# Changing a minibinder's interface with an SprT-like protein

The target was an SprT-like domain-containing protein from Alphaproteobacteria.

Target sequence: MNVSVDPVTLLIKPTKETYDRLQQAHEYFNKALFGGMLPNALITFQRRKGTFGYFAGGRFANEAGQVADEIALNPMHFASRSQKDILGTLVHEIVHQWQRHEGQPGRGRYHNREWAEKMKALGLQPSDTGVEGGKETGEAVSHYIVAAGPFDLAADKLLGKGFALVWKDAPEAAPAGGEGEAEPAAPKSGRRVRYACPVCDLKAWAKHDVRLLCGTDNALMTPSE

Starting minibinder sequence: QVLSFAELFALWREVYRKLRRAQRKARERGADDDEYERLIAAEYILNMPLFALHEASESDDGDDTDEDRRFIERAFEALLRFLD

Co-folded model of the target and the binder:
């Protein structure tokens, strides 16, 4: 039975190492790509299904009433993504931060034309598929890196100086969410979806992703809005 | 003769503010796709000398930055003329 901790392990500071690097990356890109105009942010890890990260303006405040934006990164995929792709996610969220301070953000998480134009100007082509030809605006928009663009050159310079986010999911780690928290069921607090019969236009409201049959026409009702 | 880093960052800010104003005016009057693409290209072009300015400003050996700073100044001045 092994009950002792390796002395070298006691000297490792994963939290400080990780968050110092994240702060350094934000400061670097702020200066290199945004002229140093943006405030520092509080960068967090958030394991949110379906996203690589998000931005929340003014999320935190201190006792003096100063506020800090949140930039969240999802570490769930760090092991399968390149360092440059992770930095691309960081800058994707910094463009939302830029909109809060210098631009006109859309509602909620919406990626509007202004956001898309700024991404393009940085050499991050918006695309909801993450590859050429995807939609550039919308609720869920990704991007890909344009070779030799401003982001690509800046990221290569940072990485060339030895930058790395080295802490990532271990291949043999115990399942973190196996006890105490299940993936939540679709919340019932969401609004009902309207369904319509394609034959007679009968309307019904139910939760999303249900199968409803029109009793008159025996036809599968489809979402109509 | 050569602008300081602080003066170059101030020049960048002037170009940036004019570019943002031009983008807003183009949106307000419903400019066509070609005009928007030129303004996006101008911002893309602006970001390259900004990155070069950042890299030069982080150098401890200022002796080798004179030509970099002159190039950066010319790039910003060209963008100012484009935005007039």
């Amino acid at each position: 039975m092994n009950v002792s901790v390796d002395p070298v392990t006691l000297l490792i500071k994963p939290t400080k190492e990780t968050y110092d690097r994240l702060q350094q990356a934000h400061e670097y890109f702020n200066k290199a790509l945004f002229g140093g105009m943006l405030p520092n942010a509080l960068i967090t890890f958030q394991r949110r299904k379906g996203t690589f990260g998000y931005f929340a303006g003014g999320r935190f405040a201190n006792e003096a009433g100063q506020v800090a934006d949140e930039i969240a990164l999802n570490p769930m995929h760090f092991a399968s993504r390149s360092q440059k792709d992770i930095l691309g996610t960081l800058v994707h969220e910094i463009v939302h931060q830029w909109q809060r301070h210098e631009g006109q953000p859309g509602r909620g998480r919406y990626h509007n034309r202004e956001w898309a134009e700024k991404m393009k100007a940085l050499g991050l082509q918006p695309s909801d598929t993450g590859v050429e030809g995807g939609k550039e605006t919308g609720e869920a928009v990704s991007h890909y890196i344009v070779a030799a663009g401003p982001f690509d050159l800046a990221a290569d310079k940072l990485l060339g100086k030895g930058f790395a986010l080295v802490w990532k999911d271990a291949p043999e780690a115990a399942p973190a969410g196996g006890e105490g928290e299940a993936e939540p069921a679709a919340p019932k607090s969401g609004r009902r979806v309207r369904y319509a019969c394609p034959v007679c236009d009968l309307k019904a409201w139910a939760k999303h992703d249900v199968r409803l049959l029109c009793g008159t026409d025996n036809a599968l009702m489809t979402p109509s809005e | 003769q050569v602008l300081s880093f602080a003066e170059l960052f101030a020049l960048w800010r002037e170009v940036y503010r004019k570019l943002r104003r031009a983008q807003r005016k183009a949106r307000e009057r419903g400019a066509d796709d070609d005009e928007y693409e030129r303004l996006i290209a101008a911002e893309y072009i602006l970001n390259m000398p900004l990155f070069a300015l950042h890299e030069a400003s982080e150098s401890d050996d200022g002796d080798d930055t004179d030509e970099d700073r002159r190039f950066i100044e010319r790039a910003f001045e060209a963008l100012l003329r484009f935005l007039d």

Every binding outcome here was inferred from predicted structures, and neither structures nor outcomes were measured.

## E55R

The first mutant carried E55R, and predicted binding to the target was diminished by it. E55, on the binder's second helix, had rested against target K157 and formed a salt bridge with it. Arginine still reached that lysine but put one positive charge beside another. Trading attraction for repulsion probably explained the loss, and the starting design remained the running best.

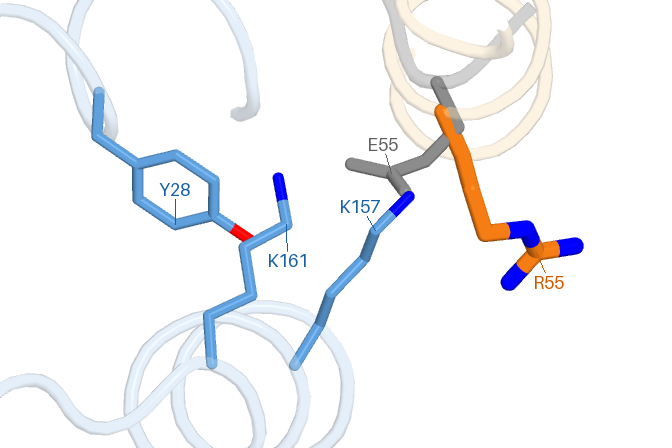
E55R near target Y28, K157 and K161, with the old side chain in gray, the new one in orange and the target's residues in blue. Each close-up shows one of several predicted models, with close polar atoms joined by dashes; some don't hold up in repeat predictions, and the text doesn't count them.

## F9Q

Once F9Q was introduced, the modelled interaction between binder and target strengthened. F9, on the binder's first helix, had made no steady contact with the target. Glutamine, whose amide can donate a hydrogen bond where a phenyl ring cannot, bonded to the backbone of target G35, a likely source of the gain. Elsewhere, binder I40 picked up a contact with target K120, while binder R27 lost its salt bridge to target E117. This mutant became the running best.

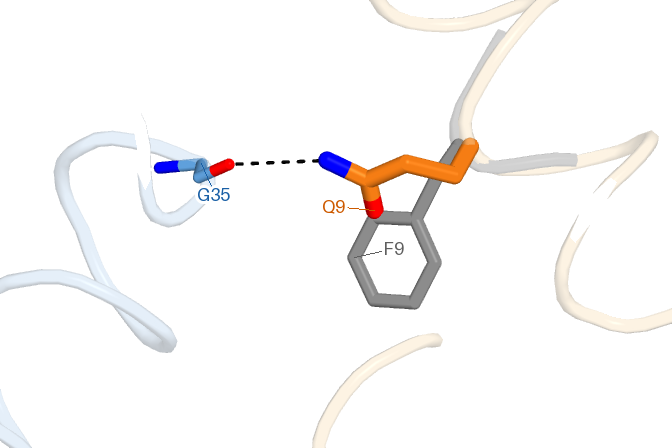
F9Q beside target G35.

## I40F+E55A

I40F+E55A was evaluated for its effect on binding, and the prediction was strongly unfavorable. On the second helix, I40 had lain against target E117 and K120, but the bulkier phenylalanine kept only E117. Alanine at 55 still touched target K157, without the salt bridge. Binder Q9 also lost its hydrogen bond, and binder W12 its contact with target F34. The damage could not be assigned to either change alone, and neither was kept.

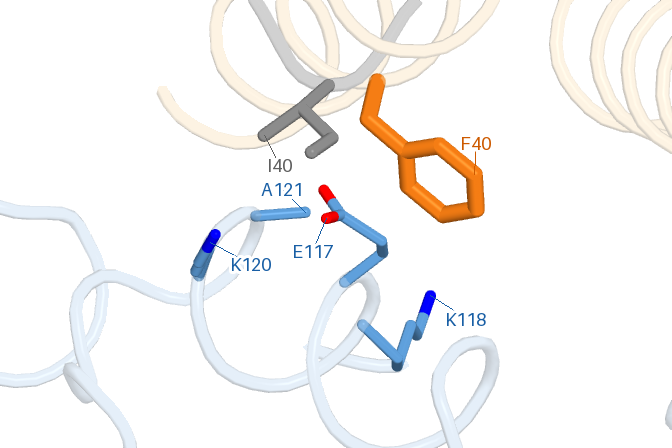
I40F among target E117, K118, K120 and A121.

## L50Y

Next L50Y was examined, and computed binding was greatly diminished. The second-helix leucine had fitted against target A32, L33 and G35. Tyrosine hydrogen-bonded to the backbone of target K31 but gave up L33, and the contacts from binder Q9 to target G35 and binder W12 to target F34 disappeared. New salt bridges from binder R27 to target E114 and E117 did not compensate. The long, polar-tipped ring probably suited this spot less well than a compact nonpolar side chain, and leucine stayed.

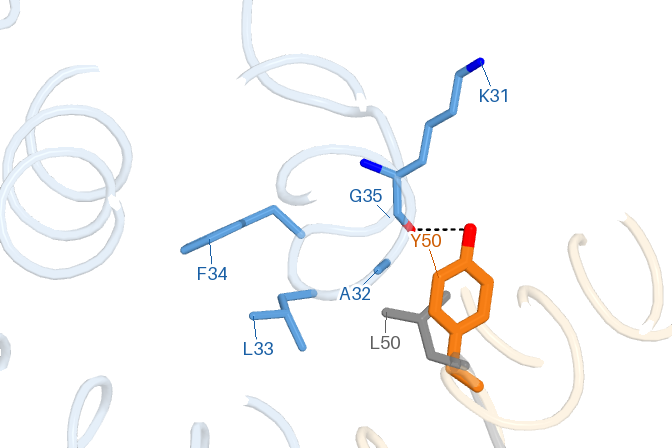
L50Y against the target stretch from K31 to G35.

## Y44R

With Y44R in place, the predicted interaction weakened sharply. Y44, on the second helix, had covered target A121, G149 and P150, whereas arginine reached only A121. Binder Q9 and N47 lost their hydrogen bonds to the target backbone, and binder I40 left target K120. A patch of alanine, glycine and proline offers no opposite charge to an arginine, which may be why it was a poor substitute. The running best kept tyrosine.

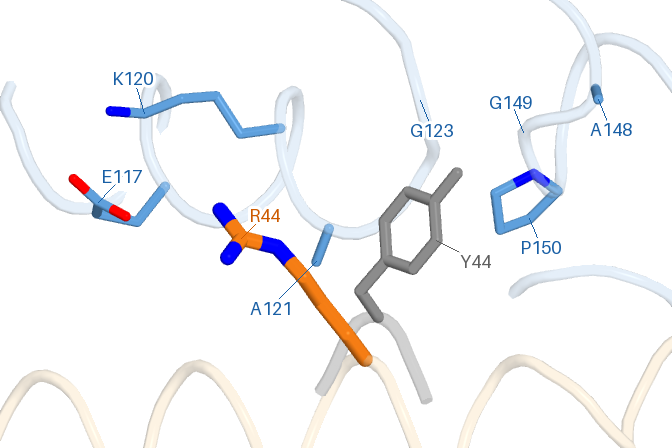
Y44R with nearby target residues, including A121, G149 and P150.

## E55Q

E55Q was assessed, and the computed call on binding was unfavorable. Glutamine is about the size of glutamate but uncharged, and it only grazed target K157. Binder I40, Y44 and M48 also lost contact with target K120, G149 and L153, respectively. The likely problem was that the salt bridge went and no close packing replaced it. The change was discarded.

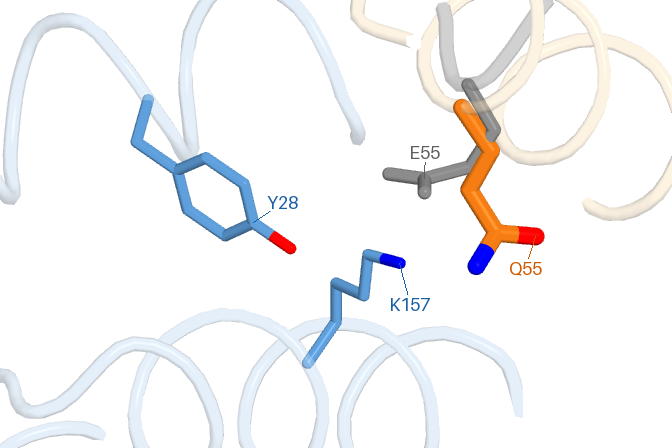
E55Q near target Y28 and K157.

## N47Q

When N47Q was examined, expected binding fell steeply. N47, on the second helix, had hydrogen-bonded to the backbone of target A121 and touched P150. Glutamine, longer by a methylene, bonded instead to the backbone of target L33 and lay against L122 and P150.

Other contacts rearranged too: binder R13 replaced Q9 as the partner of target G35, binder Y16 bonded to target K118, and binder I40 and Y44 lost some packing. Keeping the amide was not enough, apparently because its reach mattered. Asparagine was retained.

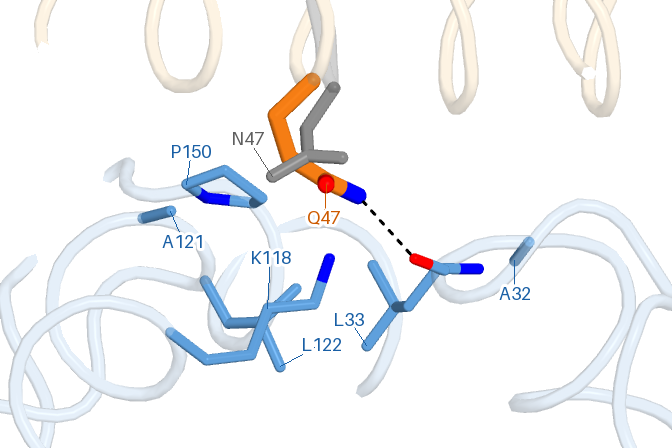
N47Q amid target residues including L33, A121, L122 and P150.

## W12Y+Y44P

Once W12Y+Y44P was introduced, the modelled interaction became far weaker. W12, on the first helix, had spanned target F34, G35 and M37, but tyrosine met only G35. Proline at 44 kept target A121 and lost G149 and P150, while binder M48 came away from target P150 and L153. Proline lacks the backbone NH that a helix uses for hydrogen bonding, making it a plausible culprit, though this pair did not isolate it. Both changes were dropped.

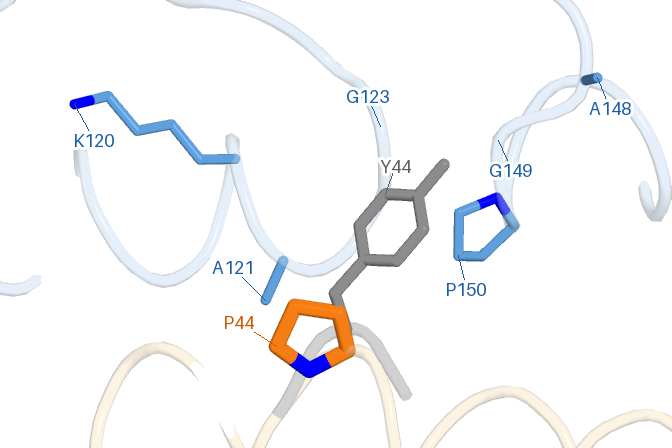
Y44P facing target residues including A121, G149 and P150.

## W12F

W12F was evaluated, and its predicted effect on binding was neutral. Phenylalanine preserved the contacts with target G35 and M37 but no longer reached F34. A smaller aromatic ring thus seemed adequate against this target loop, and the F34 contact appeared to count for little by itself. With no clear gain, the running best kept tryptophan.

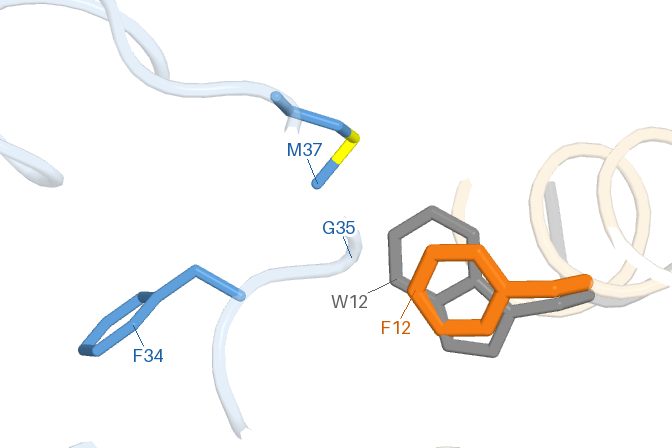
W12F beside target F34, G35 and M37.

## E43D+N47L

The pair E43D+N47L was examined, and computed binding was diminished by it. On the second helix, aspartate at 43 preserved glutamate's salt bridge to target K118 and its contact with A121. Leucine at 47 nestled against target L33, L122 and P150 but could not make asparagine's hydrogen bond to A121. Binder Y44 and M48 also lost some packing. The missing bond echoed N47Q and may have mattered more than the added nonpolar contact, although E43D could have contributed. The pair was not adopted.

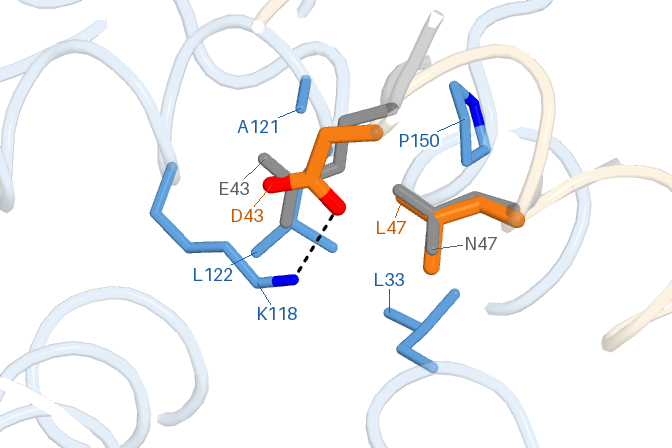
N47L and E43D with target L33, K118, A121, L122 and P150.

## M48I+H54F

After M48I+H54F was introduced on the second helix, the predicted interaction strengthened. M48 had touched target P150 and L153, yet isoleucine made no steady target contact. Phenylalanine at 54 met target Y28, K31 and A32, just as histidine had. Binder F51 and E55 lost their packing against target L153 and K157, respectively.

These contacts did not explain the gain. A more hydrophobic ring at 54 may have suited that surface, but neither change was tried alone. Both joined F9Q in the running best.

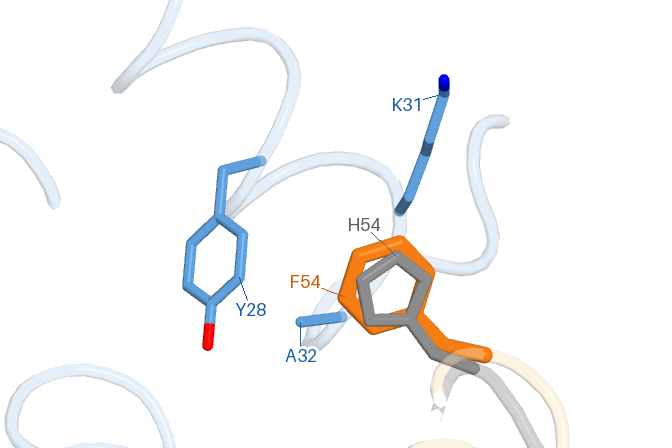
H54F against target Y28, K31 and A32.

## R20K+F51R

R20K+F51R was assessed, and the modelled effect on binding was strongly unfavorable. R20, on the first helix, had leaned on target W98, hydrogen-bonded to the backbone of E102 and formed a salt bridge with E114. Lysine, equally charged but without arginine's broad hydrogen-bonding head, kept only W98.

On the second helix, F51 had covered target A32, A154 and K157, whereas arginine touched only L153. Binder Y16, I40 and L50 lost contacts as well. Either the broken polar network or a charge on a largely nonpolar patch could have been costly, and neither change was kept.

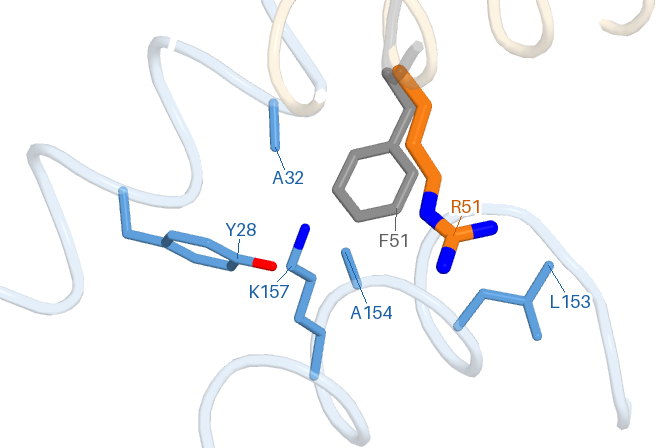
F51R near target Y28, A32, L153, A154 and K157.

## R27Y+F54Y

Here R27Y+F54Y was examined, and expected binding declined. Tyrosine at 27, on the first helix, replaced a salt bridge to target E114 with packing against E114 and E117 and a hydrogen bond to E117. Tyrosine at 54 kept phenylalanine's partners, and binder D33 and Y36 gained contacts with target R113. Removing a positive charge beside target glutamates, or adding a hydroxyl with no target bonding partner at 54, might have outweighed those additions. The running best was unchanged.

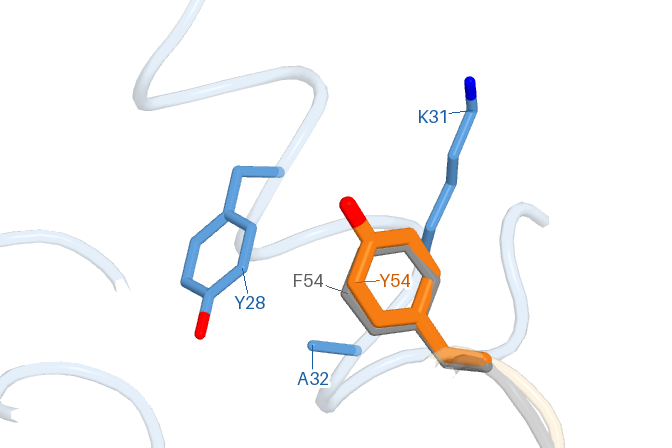
F54Y beside target Y28, K31 and A32.

## E43D+E55V

Once E43D+E55V was introduced, the computed interaction strengthened. Aspartate again held the salt bridge to target K118 and the contact with A121. Valine exchanged the salt bridge to target K157 for packing against that lysine, whose long side chain is mostly hydrocarbon. Target R113 gained a salt bridge from binder D33 and a contact from binder Y36.

The K157 salt bridge thus appeared dispensable in this setting. Credit remained uncertain, since E43D and the R113 contacts had each also appeared in a mutant predicted to bind less well, and E55V was never tried alone. Both changes entered the running best.

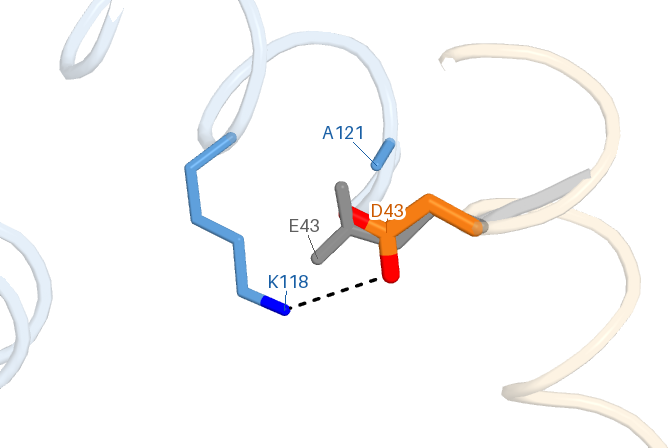
E43D next to target K118 and A121.

## Y44T

Y44T was evaluated, and the prediction for binding was neutral. Though much smaller than tyrosine, threonine still touched target A121 and P150. It also hydrogen-bonded to the backbone of A121 as binder N47 lost its own bond there, and binder I40 gained contact with the same alanine. Unlike arginine and proline, threonine preserved the P150 contact, suggesting that this mattered more than having a ring. Tyrosine stayed in the running best.

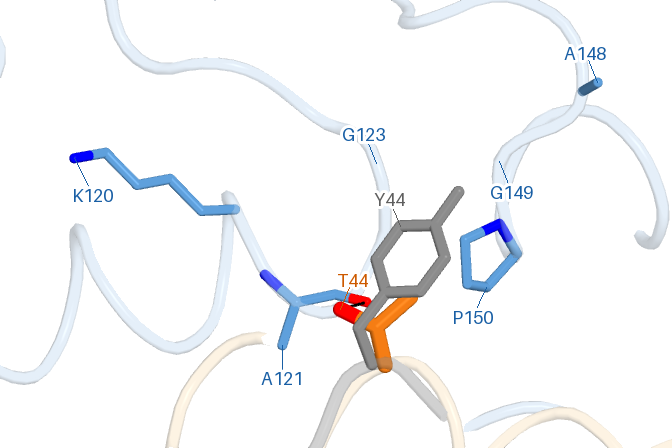
Y44T with surrounding target residues, including A121 and P150.

## Y16N+L50N

When Y16N+L50N was examined, modelled binding was diminished. Y16, on the first helix, had lain against target M37 and E102 and hydrogen-bonded to W98 and E102, but the short asparagine scarcely reached E102. Asparagine at 50 traded leucine's nonpolar contacts for hydrogen bonds to the backbone of target K31 and A32.

Binder R17 and R20 lost their salt bridges, and R20 ended up near the like charge of target K118. The new bonds probably could not repay the lost packing and charge pairing, though each change's share was unknown. Neither was carried forward.

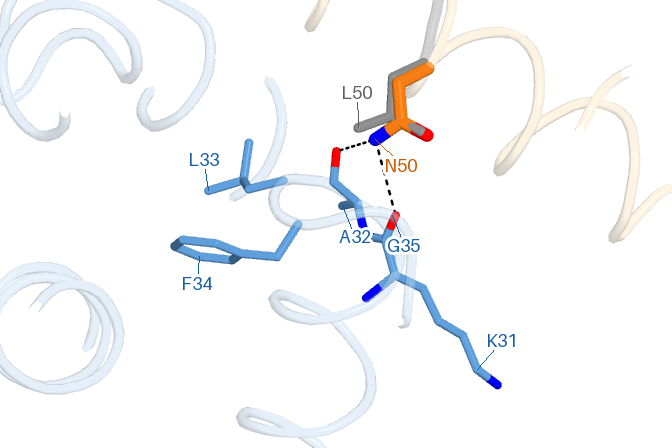
L50N alongside target K31, A32, L33, F34 and G35.

## W12Y

With W12Y introduced alone, the predicted interaction persisted essentially unaltered. Like phenylalanine, tyrosine kept target G35 and M37 and gave up F34. This pointed toward proline as the main problem in W12Y+Y44P, although the running best had changed since then. Tryptophan was retained.

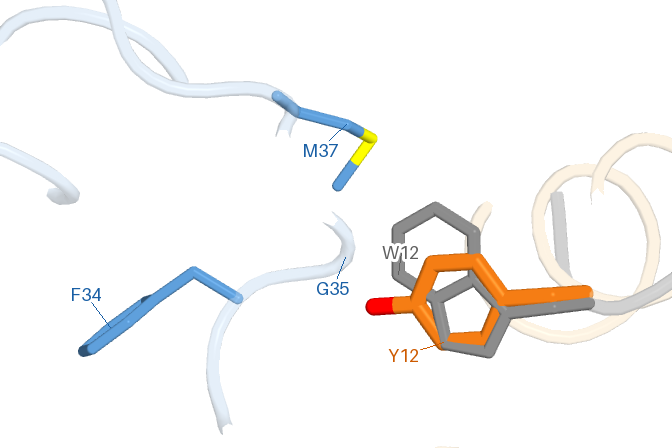
W12Y near target F34, G35 and M37.

## F9Q+E43D+M48I+H54F+E55V

The best design overall carried F9Q+E43D+M48I+H54F+E55V. It was predicted to bind far better than the starting design, and its interface was modelled with confidence.

Final sequence: QVLSFAELQALWREVYRKLRRAQRKARERGADDDEYERLIAADYILNIPLFALFVASESDDGDDTDEDRRFIERAFEALLRFLD

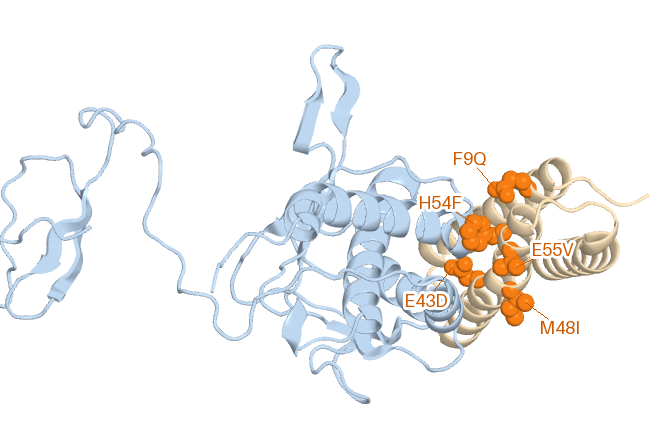
The whole final complex, with the target in pale blue, the binder in pale orange and the side chains that differ from the start as orange spheres.

On the binder's first helix, the predictions favored glutamine at 9 to bond with the backbone of target G35, and an aromatic ring at 12, where tryptophan, phenylalanine and tyrosine served about equally. They also favored keeping binder Y16, R17, R20 and R27, whose long side chains engaged target W98 and the acidic E102, E114 and E117. That evidence was less direct, because R17 was never changed and the others were changed only in pairs.

On the second helix, the favored binder had an acid at 43 for target K118, tyrosine or threonine at 44 against target A121 and P150, and a hydrogen bond to the A121 backbone, supplied in the final design by binder N47. Nonpolar side chains completed this face: binder I40 against target E117 and K120, and binder L50, F51, F54 and V55 across the surface around target A32 and K157. Position 48 needed no steady target contact.

The predictions disfavored arginine at 44 or 55, glutamine at 47 or 55 and tyrosine at 50, and probably proline at 44. New hydrogen bonds tended to accompany weaker predicted binding when they displaced existing packing or charge pairs, whereas the one added at a previously idle position came with a predicted gain.